Q: The target is malonate decarboxylase acyl carrier protein: METLRYRFDGRNGARTGLDHALVGVVASGNLEVLVERVPLGGAMEIEIVTAARGFGEIWQAVLDDFAARHSLQDVRISINDVGATPAVVSLRLEQAIDVLQGADA

The starting nanobody, numbered sequentially, is: QVQLVESGGGLVQAGGTLKLSCAASGSISSFRSLAWYRQAPGKQRELVASIRYNGETGYADSVKGRFTISKDNAENTLYLRMNSLKPEDTAVYYCKALRLAYGRLTPYWGQGTQVTVSS

In silico complex, binder last:
């Protein structure tokens, strides 16, 4: 079990939408994603609890791509991962953003 | 079912101090996070302060240094101590608790307590 934390400063996205979102499941090859509004001075924080060790560089790459495409601010994304592939991680992150911003869940 | 009841609001002069309480009908130690929100007339509800299960706190820039969030698990109560109050702090203050259990996310909200700061 490994815990990783990432922080992206200087975000300027709108603070509209819901106060929280939950997508995904804690199951093999999948992940659960919780998004919470949190006062972070315009930052996005991502916290990952993962069953797989040593994948920090892969997580960094996936999250850098996500952050480049979305300018969320004052959110904490909490990920509980059980061996998801990068494609599944990206899918769940996009689903979480859709739910948070009021799209149909 | 958890009920949240806010108290401690009222009318206070600018520069004054108030302490809000949010009493829970059940244990608060199991919640993922607890927070205070406020809503002034004609404005959107805004997040004021939050405290996580692990004790980490966060504050909106407009209140940082003046407000302190805390909780007492033994008393099942969330607090907001407000110092150096300003007229722009006038709002209804709401307590929120968020529970995450068994893949289900459940928010609980209080009914609110009015804080009015006169100049």

A: All structures and changes in binding here are computed, not measured.

Q: Is G58W affinity-enhancing, affinity-reducing or neutral toward the target?

A: Strongly affinity-reducing, by prediction. Gly58 in the binder's CDR2 only grazes the target's Pro39, and with tryptophan there, no reliable complex emerges. The large indole ring may not fit against that loop. The starting design remains the current lead.

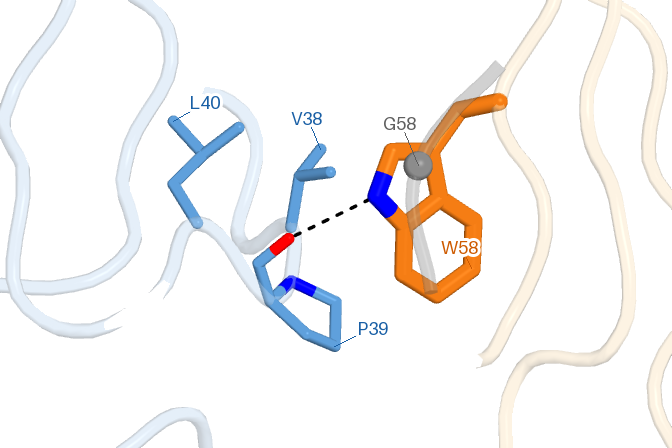
G58W beside the target's Val38, Pro39 and Leu40, with the old side chain gray, the new one orange and target residues blue. Only one of the repeated predictions is pictured each time, with dashes for its possible hydrogen bonds; the text goes by what most predictions agree on, which may be fewer bonds.

Q: Can you tell me whether S33M improves or worsens binding?

A: It is predicted to worsen it greatly, so the current lead stays. Ser33 in CDR1 hydrogen-bonds to the target's Glu36. Methionine is longer and lacks the hydroxyl for that bond, which may be why the variant has no dependable placement.

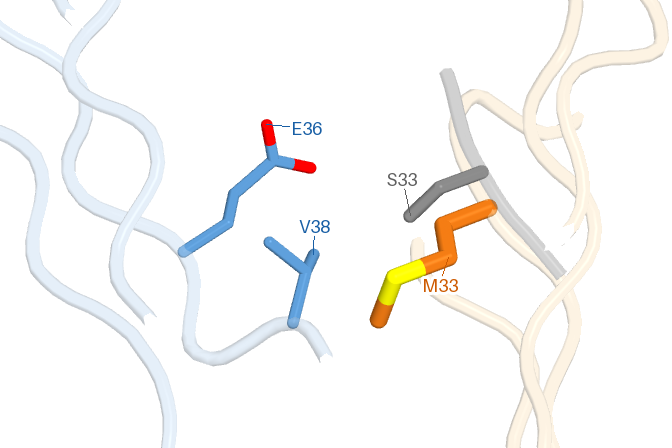
S33M with the target's Glu36 and Val38.

Q: Does L105W represent an improvement?

A: No, a large predicted regression, and it is discarded. Leu105 in CDR3 rests against the target's His20, Leu22 and Leu34. The tryptophan variant cannot be positioned with confidence, suggesting too little room over these strands for a bulky ring.

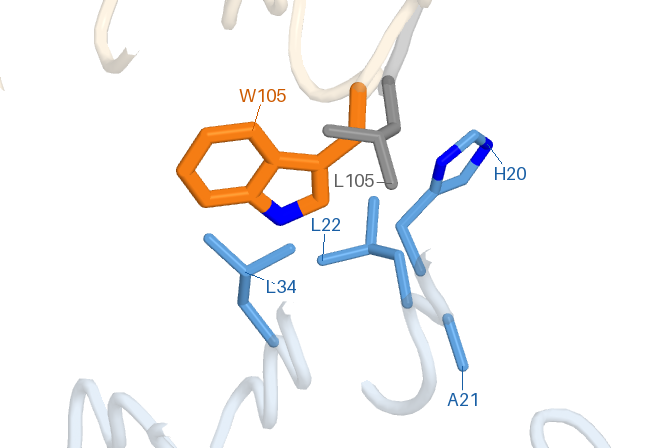
L105W laid onto the earlier design's pose, with the target's His20, Ala21, Leu22 and Leu34.

Q: Would you keep L98Y or drop it?

A: Drop it; modelled binding suffers badly. Leu98 in CDR3 lies against the target's His20 and Glu36. Tyrosine yields no trustworthy complex, perhaps because its long, flat ring cannot occupy the space that leucine fills.

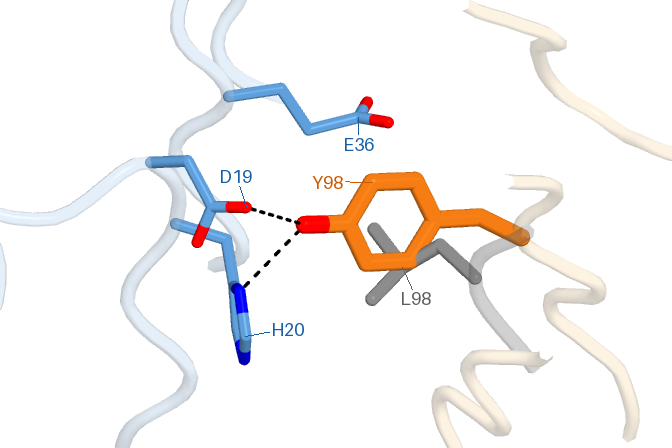
L98Y near the target's Asp19, His20 and Glu36.

Q: How would you classify L100M?

A: As sharply affinity-reducing in the prediction, leaving the current lead unchanged. Leu100 in CDR3 makes a hydrophobic contact with the target's Leu22. Methionine is also nonpolar, but it is unbranched and more flexible, and its binding mode is uncertain. Shape seems to matter here.

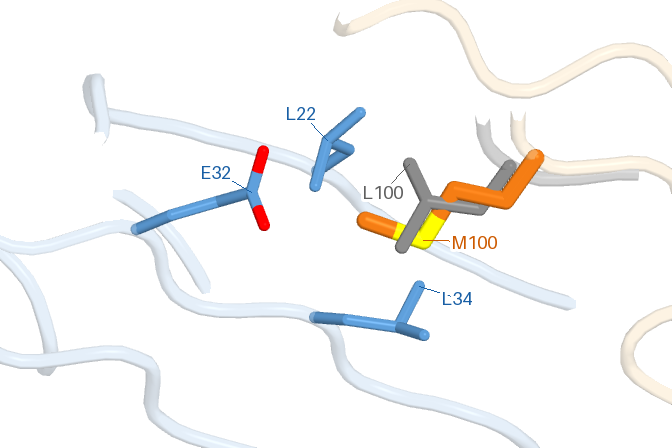
L100M with the target's Leu22, Glu32 and Leu34.

Q: Does G58A+P107S improve or worsen binding?

A: It improves predicted binding and becomes the current lead. Alanine's methyl group settles against the target's Pro39, which glycine only brushed. In CDR3, Pro107 leaned on the target's His20, while Ser107 hardly reaches it.

The binder also loses Arg32's salt bridge to Glu47, Tyr37's contact with Asp19 and Lys96's hydrogen bond to His20. Closer packing at 58 or a freer backbone at 107 could outweigh these losses, but neither mutation can be credited alone.

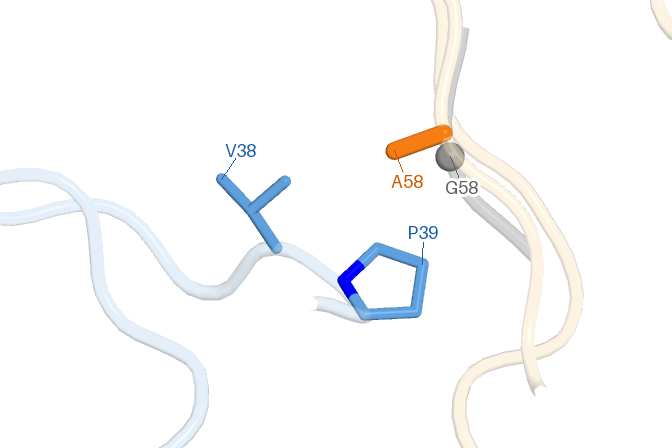
G58A with the target's Val38 and Pro39.

Q: Is T106D an improvement on the current lead?

A: Yes, a predicted improvement, and it is carried forward. Neither threonine nor aspartate at this CDR3 position touches the target consistently, but the binder's Lys96 regains its hydrogen bond to the target's His20. The effect is presumably indirect, perhaps through the loop's shape or charge.

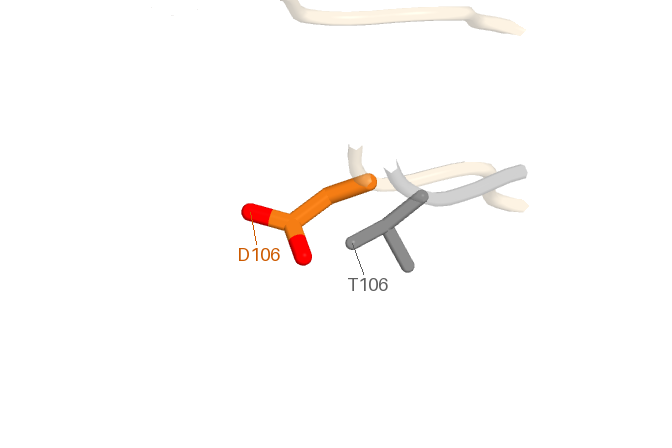
T106D, with no target residue close enough to be drawn.

Q: Would you keep or drop L98T?

A: Drop it; computed binding falls steeply. Threonine is shorter and more polar than leucine, and it gives up the packing against the target's His20 and Glu36.

The binder's Ser33 and Lys96 lose their hydrogen bonds to Glu36 and His20, respectively. Its Arg32 now leans on Glu36, and Lys96 replaces the framework's Arg45 as the salt-bridge partner of the target's Asp19. Leu98 appears to support the polar contacts around it.

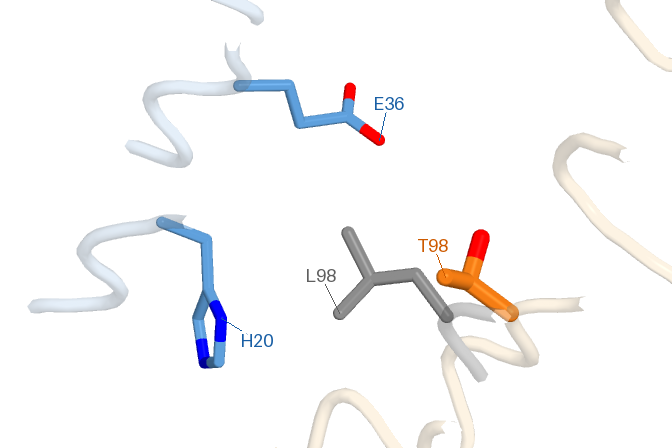
L98T with the target's His20 and Glu36.

Q: Is R32H affinity-enhancing, affinity-reducing or neutral?

A: About neutral in the prediction, so the current lead keeps arginine. Arg32 in CDR1 lies on the target's Leu34, forms a salt bridge with Glu36 and hydrogen-bonds to Ser78. Histidine retains the Leu34 contact and hydrogen-bonds to Glu36 instead.

The binder's Arg52 takes over the bond to Ser78, while Leu98 loses touch with Glu36. The replacement bonds may compensate, suggesting that a full positive charge at 32 is dispensable.

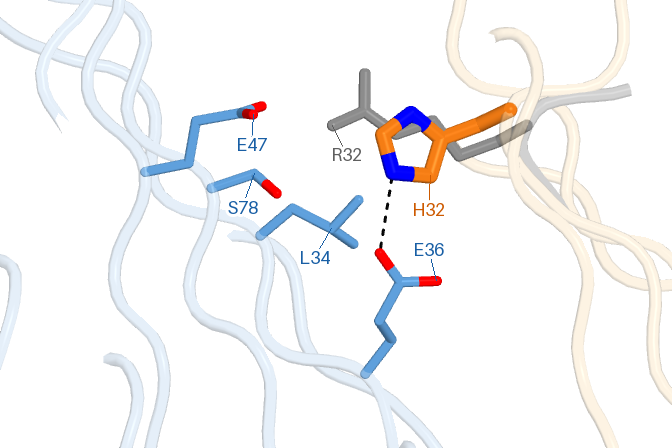
R32H among the target's Leu34, Glu36, Glu47 and Ser78.

Q: Can you tell me whether L98M helps or hurts?

A: It is expected to hurt binding considerably, and it is set aside. Methionine still packs against the target's His20 and Glu36. Yet the binder's Ser33 and Lys96 lose their hydrogen bonds, and Lys96 again takes the target's Asp19 from Arg45. Reaching the same partners is apparently not enough without leucine's branched shape.

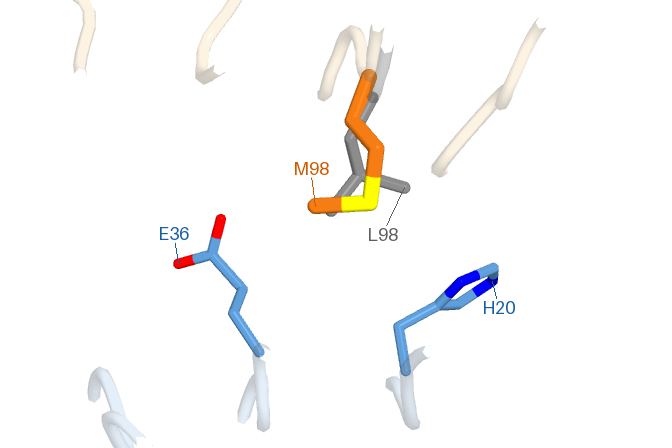
L98M with the target's His20 and Glu36.

Q: Does L98Q represent an improvement?

A: No, a severe regression in modelled binding, so leucine stays. Glutamine's amide hydrogen-bonds to the target's Asp19, but the packing on His20 and Glu36 disappears.

The binder's Ser33 loses its bond to Glu36, Arg32 leans onto that glutamate, and Lys96 supplants Arg45 at Asp19. The framework's Leu47 also leaves the target's Arg37. The new hydrogen bond seems a poor trade for a close nonpolar fit.

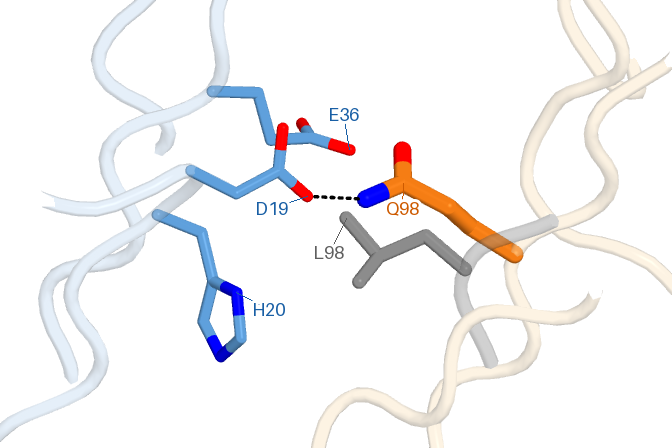
L98Q with the target's Asp19, His20 and Glu36.

Q: Would you keep S33V+L98I?

A: Drop it; predicted binding is far weaker, with no convincing complex. Valine removes the hydroxyl that bonds to the target's Glu36, while isoleucine moves the branch of the side chain that packs against His20 and Glu36. Either could be responsible, and the pair does not separate them.

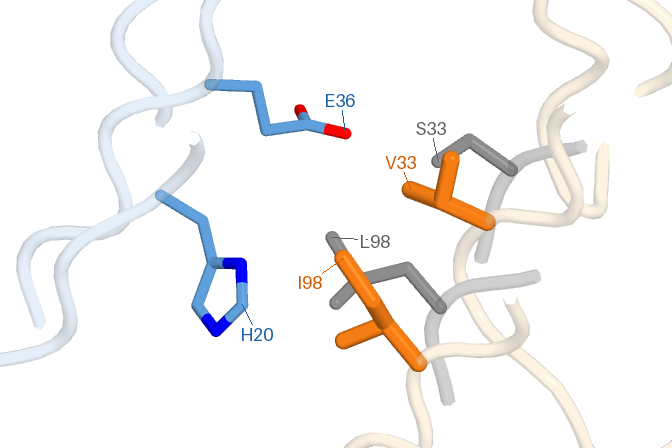
S33V+L98I with the target's His20 and Glu36.

Q: How would you classify L100I?

A: As strongly affinity-reducing, by prediction, so it is not kept. Isoleucine contacts the target's Leu34 instead of Leu22, and the binder's Leu105 loses its own hold on Leu34. The binder's Arg32 recovers its salt bridge to Glu47, to no net benefit. Branching nearer the backbone probably redirects the side chain and disturbs its neighbor.

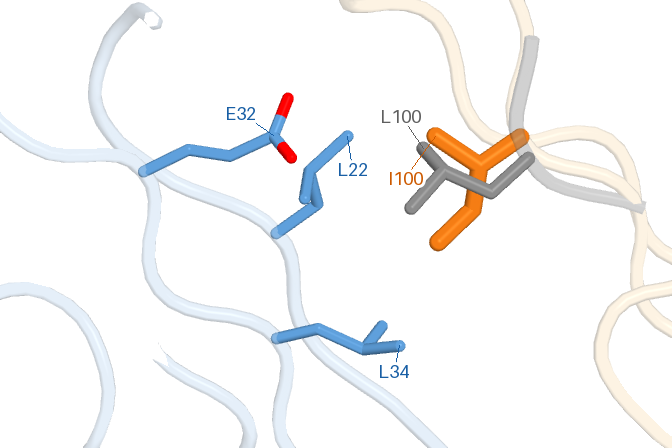
L100I with the target's Leu22, Glu32 and Leu34.

Q: Does A58M improve or worsen binding?

A: It worsens computed binding greatly, and alanine stays. Ala58 fits against the target's Pro39, whereas methionine leaves the nanobody without a reliable placement. Together with the tryptophan result, this suggests space for only a very small side chain.

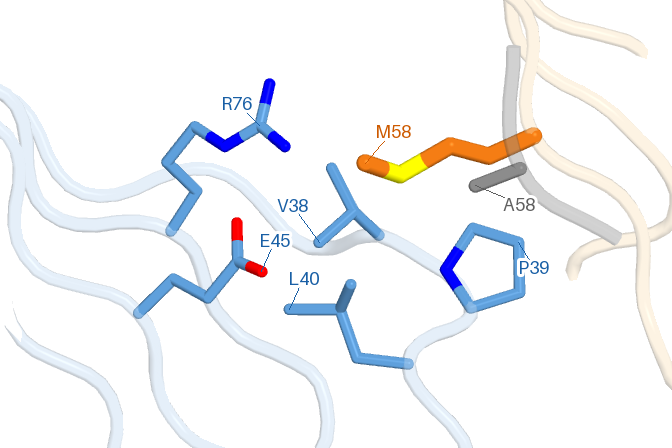
A58M near the target's Val38, Pro39, Leu40, Glu45 and Arg76.

Q: Is L100V an improvement?

A: No, a predicted regression, though milder than with isoleucine, and the current lead stands. Valine keeps the contact with the target's Leu22 and adds Leu34, but the binder's Leu105 again loses Leu34. Retaining Leu22 may limit the damage, although valine, like isoleucine and methionine, seems unable to reproduce leucine's fit.

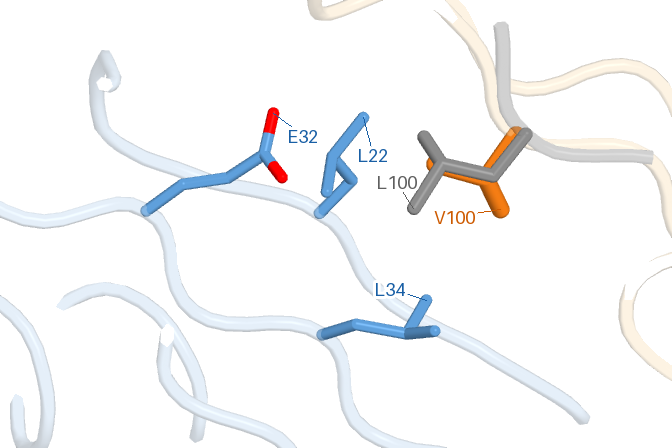
L100V with the target's Leu22, Glu32 and Leu34.

Q: Would you keep or drop G103A?

A: Drop it; modelled binding suffers. Glycine and alanine at this CDR3 position both just skim the target's Leu22 and Glu32, so the contacts do not explain the loss. The loop may need a backbone conformation that glycine adopts more easily.

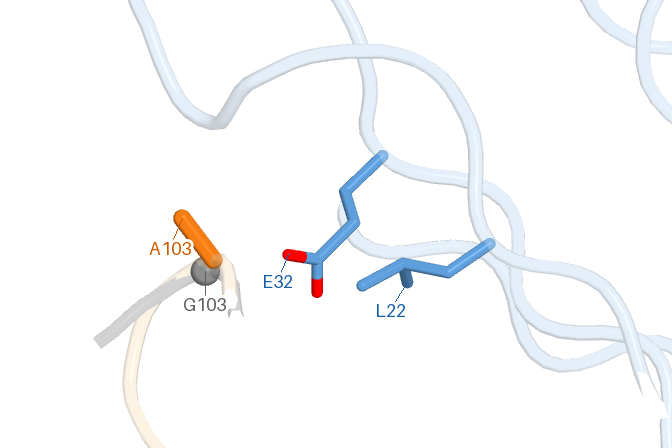
G103A beside the target's Leu22 and Glu32.

Q: Is L105A affinity-enhancing, affinity-reducing or neutral?

A: Affinity-enhancing in the prediction, and it becomes the current lead. Alanine gives up leucine's packing against the target's His20 and Leu34, keeps Leu22 and gains a backbone hydrogen bond to His20.

The binder's Lys96 releases His20 to pack against the target's Asp19 and form a salt bridge with it, replacing Arg45. Ser107 hydrogen-bonds to Asp19 too. A smaller side chain may let CDR3 lie closer to the target, which would also fit the poor result with tryptophan.

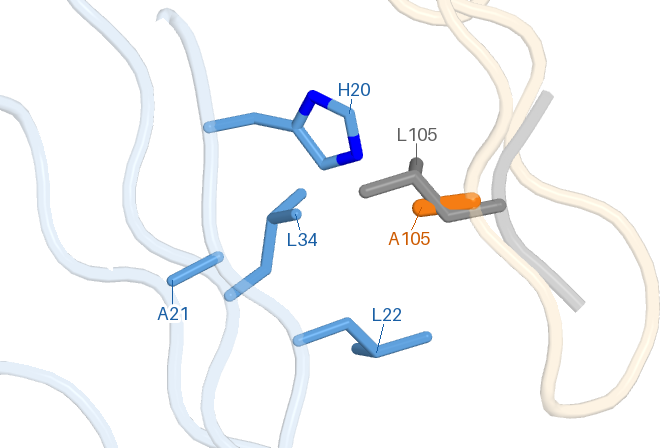
L105A with the target's His20, Ala21, Leu22 and Leu34.

Q: Which design is best overall?

A: The one carrying G58A+L105A+T106D+P107S. It has a confidently modelled interface and is predicted to bind far better than the starting nanobody.

Its sequence is: QVQLVESGGGLVQAGGTLKLSCAASGSISSFRSLAWYRQAPGKQRELVASIRYNGETAYADSVKGRFTISKDNAENTLYLRMNSLKPEDTAVYYCKALRLAYGRADSYWGQGTQVTVSS

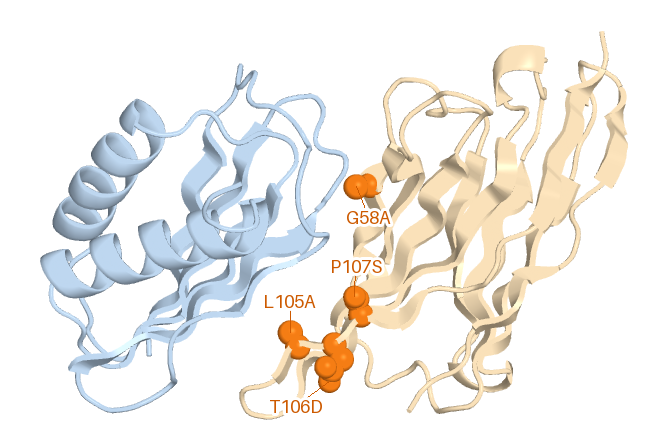
The whole final complex, with the target pale blue, the binder pale orange and the side chains that differ from the start as orange spheres.

Q: What does this target want from a binder?

A: The predictions favor a close fit across its strands. In CDR3, that means leucine at 98 against the target's His20 and Glu36, and leucine at 100 against Leu22. A small residue suits 105, with its backbone bonding to His20. The binder's Lys96, Ser107 and framework Trp109 gather around the target's Asp19, while Gly103 and Asp106 seem to help indirectly.

In CDR1, the predictions favor a small hydrogen-bond donor at 33 for the target's Glu36. Position 32 accepts arginine or histidine, both able to cover Leu34 and bond to Glu36.

The binder's Ala58 and Leu47 meet the target around Pro39. Its Arg52 pairs with the target's Glu47, and its Glu56 with the target's Arg76, although both sit near like charges as well. Positions 47, 52 and 56 are never varied, so their preferences remain open.

The predictions argue against bulk at 33, 58 and 105, against replacing Gly103, and against exchanging Leu98 or Leu100, even for similar hydrophobic residues.